Biochemist: The binder covers a strand and a neighbouring helix on a GNAT family N-acetyltransferase from Weissella confusa.

The target sequence is: MAIQQIDTQLATDFIVNQLNTQQQTLFEVDHLPESTIAFADVTDDAVIGALVLKVFGNTAHISLLAVSSEYRGHGIGHNLVDAAIKTSKSLNLLHITVNTQDYQAPDFYQSFGFSIFGQLADTTFVGTTKYYLQMTL

The starting 67-residue minibinder is: MKRIYRGKNARIRVYRKGGKLIIEIKKGNKHPLKILFENKDATEEEIKKLVENLAEAFEIDLEEEEQ

Predicted structure:
Amino acid sequence: MAIQQIDTQLATDFIVNQLNTQQQTLFEVDHLPESTIAFADVTDDAVIGALVLKVFGNTAHISLLAVSSEYRGHGIGHNLVDAAIKTSKSLNLLHITVNTQDYQAPDFYQSFGFSIFGQLADTTFVGTTKYYLQMTL
Amino acid sequence: MKRIYRGKNARIRVYRKGGKLIIEIKKGNKHPLKILFENKDATEEEIKKLVENLAEAFEIDLEEEEQ
């Protein structure tokens, strides 16, 4: 039996199928426990800010957030995070998480009620710290 | 399916596109918010409940529904 490098999508599909089968068996769920929700602030039919929320089981994770540089400083990021929190509550989720770097604005997330529960030095770059934040909904 | 829920100075539109559920919220003078649910397999009753929960969370009093 030999270890080989294979296509990333082929490996991902196999792994996801095995993990989903295990979860379905252990927890007797009717459907896969993951989904993706995207939020967009739209002006003149153009997206000027967006947030991607990953839902796994009872927990939401803010995986991506960006606002067009032209529209920064207008509260769009705040409104997108607020919408993600409201939507997570509307789905009866229990937790929401986000990760951010020390040079990004961790205080921004803390203003919503997120709390730092972990940190990892020298990630993604040497000399920077990644913060892991959570909020119970 | 396509549905429009209206309230005072607000609306929520619900439709499917490419198998995805899309909920658009417009409240007052704010920019429209588009919410896209990937892989959301829900009945019309479940979607209606989601819309009611979202309306509550966004402080929208829904007054009527259209198709």

How do they meet?

Structural biologist: The binder's fourth strand pairs with target residues T36 to V42, while its helix lies against the target helix around A83 to S90. All structures and outcomes here are predictions, with no measured affinities behind them. Each trial is compared with the best design so far, the reference, and only substitutions that improve on it carry forward.

Biochemist: Trial 1 is I35T, at a binder strand residue touching target F39. Does it qualify as an improvement?

Structural biologist: It doesn't; predicted binding falls sharply, and the binder cannot be placed reliably. Threonine keeps the branched shape but is smaller and polar, probably a poor partner for that aromatic ring.

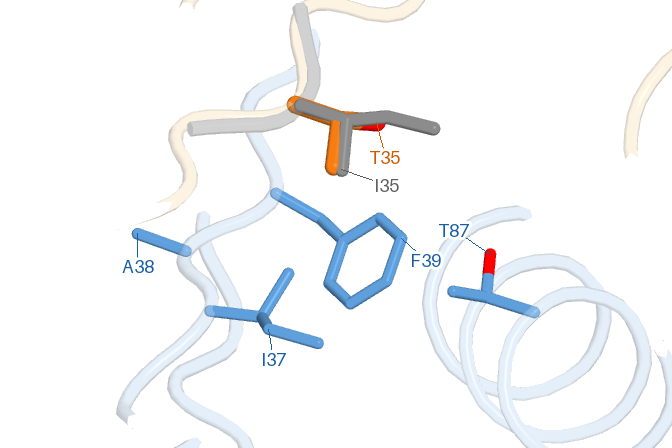
I35T near target I37, F39 and T87, with the old side chain gray, the new one orange and target residues blue. These views use one predicted model apiece and draw its polar contacts as dashes; only those that persist from model to model count as bonds in the text.

Biochemist: In the binder helix, N53 touches and hydrogen-bonds to target S90. Summarise the consequence of N53R.

Structural biologist: Enhanced binding is predicted, making this the reference. Arginine hydrogen-bonds to target N92 and the backbones of K89 and S90, while binder L50 gains contact with S90. Its longer reach probably suits the exposed polar groups at this helix end.

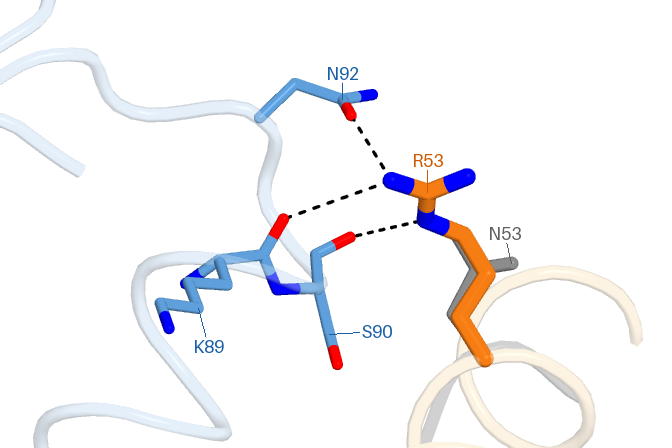
N53R near target K89, S90 and N92.

Biochemist: Binder L33 touches target A83, while K34 and L36 pair with the backbones of target A40 and A38. What happens with L33F, K34R and L36F?

Structural biologist: Binding probably deteriorates. F33 adds contact with target L80, R34 forms a salt bridge with D45, and F36 rests against A38, but binder L50 loses target S90 and L91. The bulkier strand may shift the helix contacts.

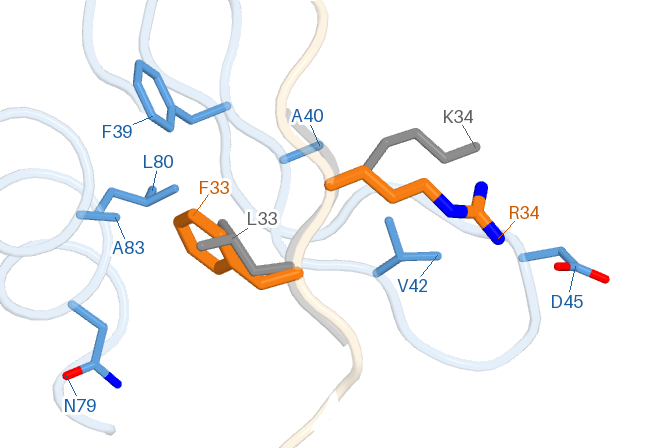
K34R and L33F near target D45, L80 and A83.

Biochemist: Does L33T, changing that leucine beside target A83, bind more tightly or more loosely?

Structural biologist: More loosely, by prediction. Threonine hydrogen-bonds to target D41 but leaves A83, suggesting that the nonpolar contact is worth more.

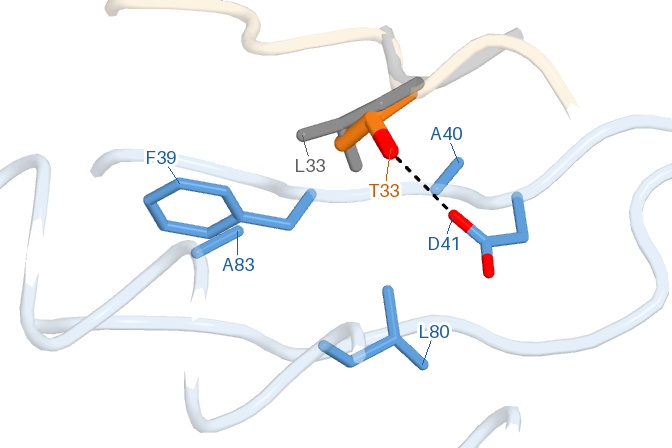
L33T near target D41 and A83.

Biochemist: Binder R53 bonds to target K89, S90 and N92. Does R53A gain or lose affinity?

Structural biologist: It loses a great deal of predicted affinity, and its placement becomes uncertain. A methyl group cannot make the side-chain hydrogen bonds that arginine or asparagine offers, which likely explains it.

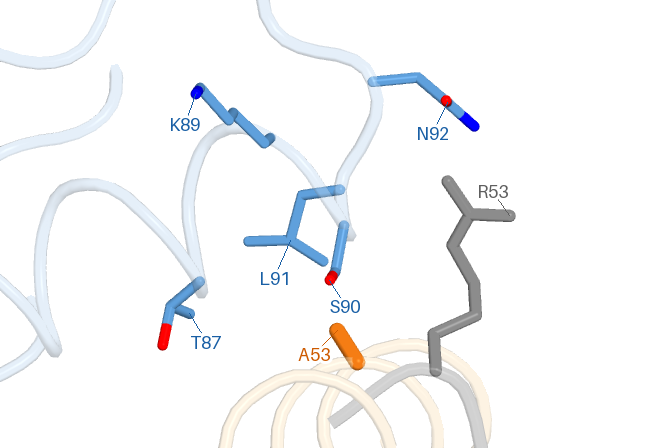
R53A near target K89, S90 and N92.

Biochemist: Trial 6 combines K34M and L36V, both at backbone-pairing positions, with R53N, at the arginine beside target S90. Is that an improvement?

Structural biologist: No; computed binding is flat, so the reference stands. Strand pairing survives, and N53 bonds to S90 without reaching K89 or N92. The strand substitutions might offset the lost arginine, but neither is isolated.

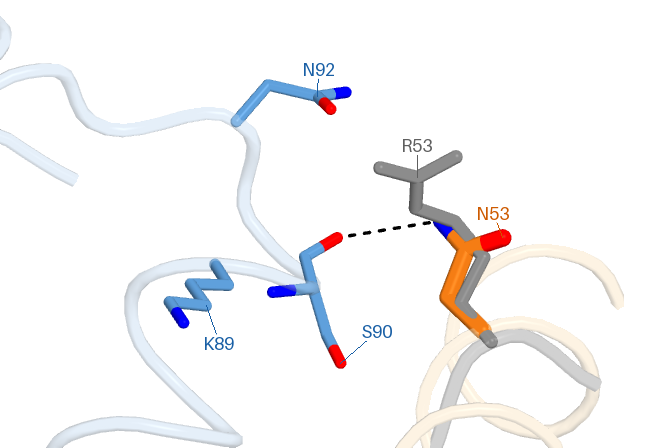
R53N near target K89, S90 and N92.

Biochemist: Binder L33 touches target A83, F37 touches I37 and T87, and L50 touches S90 and L91. Sum up L33Q, F37W and L50Y.

Structural biologist: Greatly reduced binding is predicted, with no dependable arrangement of the pair. One nonpolar contact turns polar and two grow larger, so lost hydrophobic contact or crowding could be responsible.

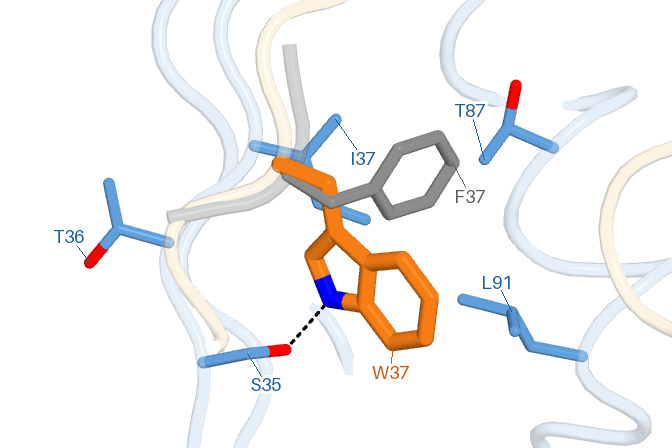
F37W near target I37, T87 and L91.

Biochemist: What happens with L36F alone, where the binder backbone pairs with target A38?

Structural biologist: Binding probably stays level. The ring adds contact with A38, while binder L50 loses target S90. The setback in trial 3 therefore probably involves L33F or K34R.

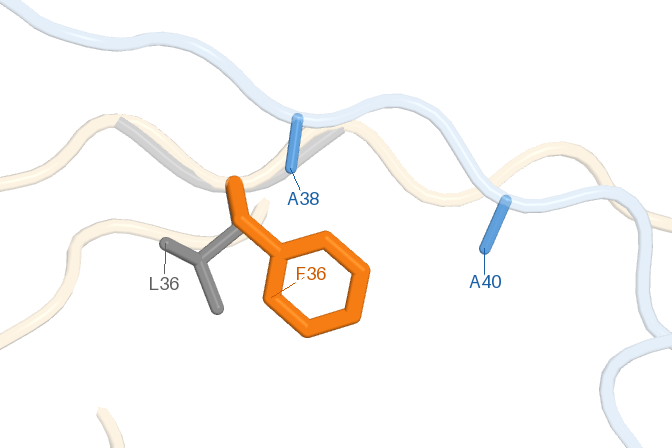
L36F near target A38 and A40.

Biochemist: Binder L36 pairs with target A38, F37 touches I37 and T87, and L54 touches T87 and S90. Is binding tighter or looser with L36Q, F37M and L54A?

Structural biologist: Far looser in the prediction, which finds no trustworthy complex. Shrinking both side chains around target T87 may hollow out the interface, though L36Q could contribute.

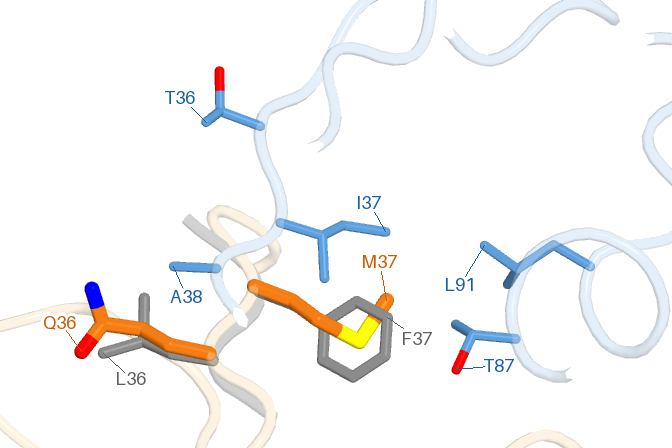
F37M and L36Q near target I37, A38 and T87.

Biochemist: Binder L33 meets target A83, K34 pairs with A40, and A57 meets K86. Do L33H, K34N and A57V gain or lose affinity?

Structural biologist: They are expected to lose heavily, and the binding position is unresolved. Histidine adds polarity, asparagine favors strands poorly, and valine could crowd the target helix; any might matter.

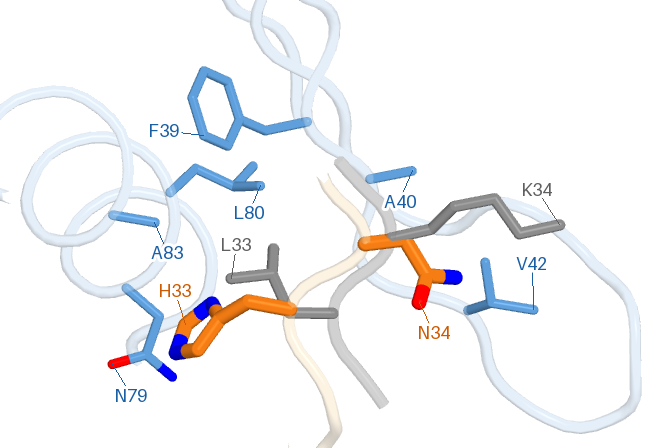
L33H and K34N near target F39, A40 and A83.

Biochemist: Binder K34, L36 and E38 pair with target A40, A38 and T36, respectively. Do K34T, L36G and E38Y make the cut?

Structural biologist: They don't; modelled binding goes down. The backbone bonds persist, but binder L50 loses target S90 and L91. Glycine may loosen the strand, though its effect isn't separable.

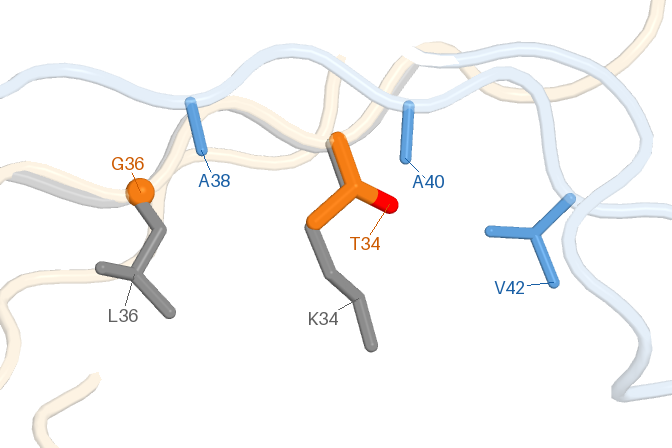
K34T and L36G near target A38 and A40.

Biochemist: F58, in the binder helix, touches target A83 and K86. What is the consequence of F58H?

Structural biologist: Essentially unaltered predicted binding. Histidine keeps K86 but loses A83, while binder L33 regains the target F39 contact it has in the starting design. A smaller, more polar ring seems tolerable here.

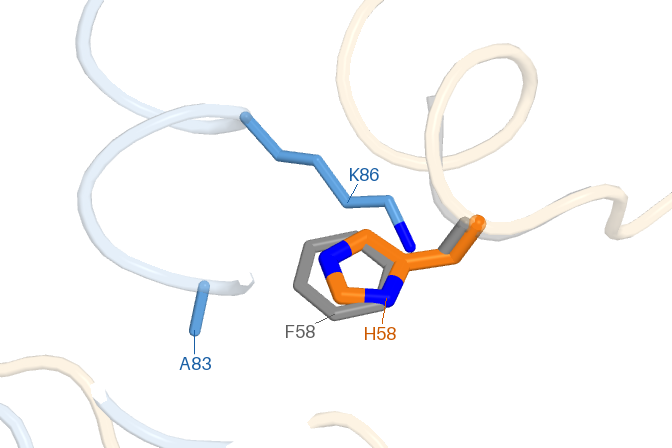
F58H near target A83 and K86.

Biochemist: What happens when I35T, beside target F39, joins E38K, where the binder touches and pairs with target T36?

Structural biologist: Binding probably deteriorates severely, and the complex is poorly defined. I35T does that alone, so we learn little about lysine beyond its failure to compensate.

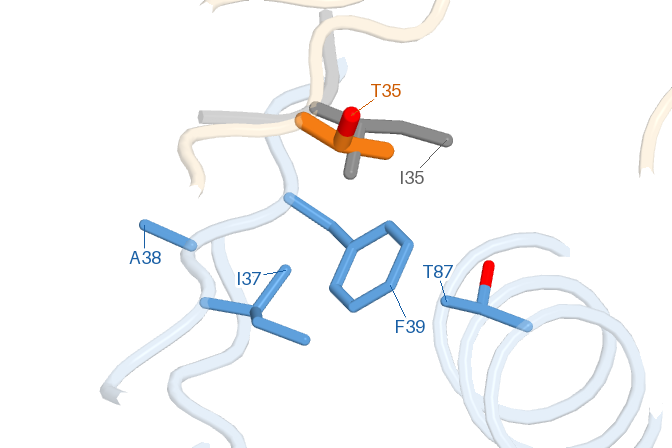
I35T near target I37, F39 and T87.

Biochemist: Binder loop residue H31 hydrogen-bonds to target D41 and touches T43, while P32 pairs with V42. Is binding tighter or looser with H31N and P32T?

Structural biologist: Tighter, as modelled, and this becomes the reference. N31 keeps the D41 bond and touches V42, T32 maintains the pairing, and binder L33 picks up target F39. Threonine suits strands better than proline, which may help, but the pair shares the credit.

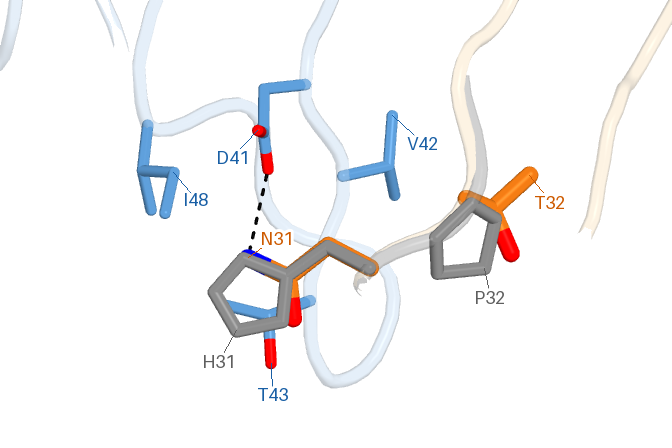
H31N and P32T near target D41, V42 and T43.

Biochemist: Binder L33 now touches target F39 and A83, L54 touches T87 and S90, and F58 touches A83 and K86. Do L33Q, L54Q and F58M gain or lose affinity?

Structural biologist: A large loss is predicted, with no convincing fit. Two polar amides replace interface leucines, probably giving up water without finding good hydrogen-bond partners; methionine's share is unclear.

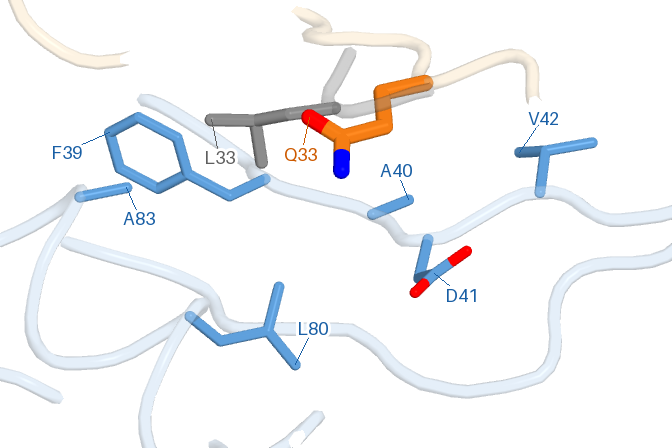
L33Q near target F39 and A83.

Biochemist: Trial 16 combines L36V, opposite target A38, with E24V and E64S, on binder strands that make no lasting target contact. Does it qualify?

Structural biologist: It qualifies; predicted binding rises, giving a new reference. V36 keeps its pairing, V24 and S64 still have no steady contact, and binder F37 gains target L91. Binder N31 trades contact with target V42 for a hydrogen bond to T43. The valines might steady the sheet, or removing two negative charges might suit this acidic target, but no single cause is established.

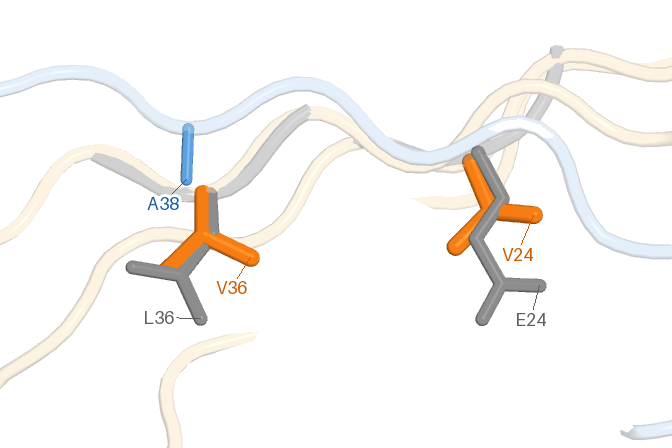
L36V and E24V, with target A38.

Biochemist: Summarise V36P, at that same backbone pairing with target A38.

Structural biologist: Drastically reduced binding is predicted, with no reliable docking. Proline lacks a backbone amide hydrogen and distorts strands, so it probably breaks the pairing that the other tested side chains can chemically support.

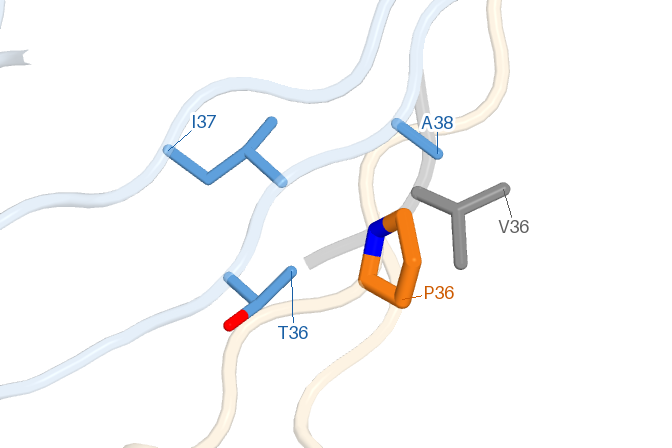
V36P near target T36, I37 and A38.

Biochemist: Binder N31 hydrogen-bonds to target D41 and T43. What happens with N31D?

Structural biologist: Binding probably stays level, so asparagine remains. Aspartate keeps the T43 bond but loses the one to D41 and sits near its like charge. The contacts don't explain why that costs so little.

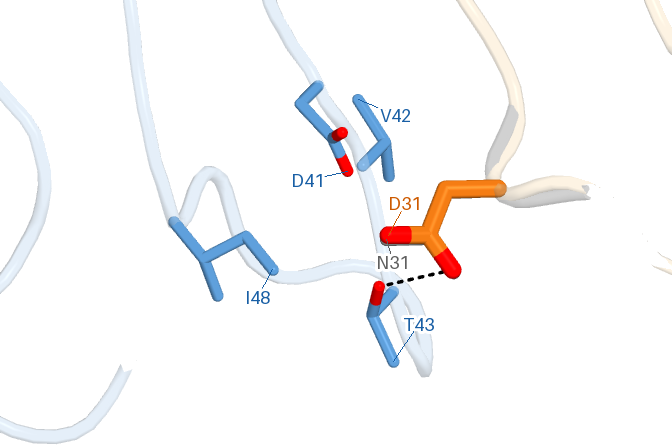
N31D near target D41 and T43.

Biochemist: Binder K17 has no lasting target contact, T32 pairs with target V42, and R53 now engages only S90. Is binding tighter or looser with K17E, T32I and R53N?

Structural biologist: Much looser, by prediction, although I32 and N53 keep those contacts and E17 adds none, leaving the size of the drop unexplained. Two substitutions make the binder more negative, which may matter, but R53N also appears in the level trial 6.

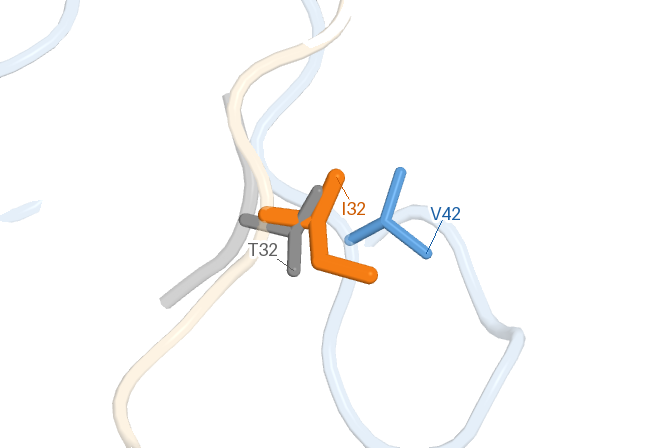
T32I near target V42.

Biochemist: Which design is best overall?

Structural biologist: The reference from trial 16, carrying E24V, H31N, P32T, L36V, N53R and E64S. It is predicted to bind far better than the start, with a confidently modelled interface.

Its sequence is: MKRIYRGKNARIRVYRKGGKLIIVIKKGNKNTLKIVFENKDATEEEIKKLVERLAEAFEIDLESEEQ

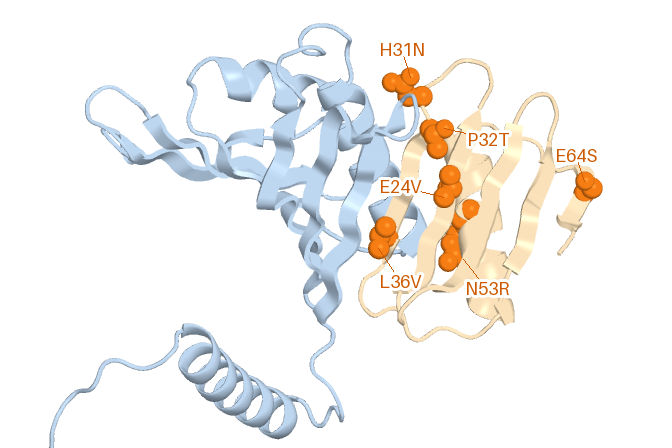
The whole final complex, with the target pale blue, the binder pale orange and side chains that differ from the start as orange spheres.

Biochemist: What does this target want from a binder?

Structural biologist: The predictions favor unbroken backbone pairing from binder positions 32, 34, 36 and 38 to target V42, A40, A38 and T36. Side chains there have some latitude, with valine, leucine and phenylalanine all workable at 36. Between them, nonpolar L33, I35 and F37 cover target F39, A83, I37, T87 and L91. Binder L50, L54, A57 and F58 continue along the target helix, with histidine tolerated at 58, though evidence for 37, 50, 54 and 57 comes only from combined substitutions.

At the ends, the predictions favor hydrogen-bonding side chains: arginine at binder position 53 by target S90, and a small polar residue at 31 by target D41 and T43. They argue against proline at 36, alanine at 53, polar replacements at 33 or 35, and trading the nonpolar core for an extra hydrogen bond.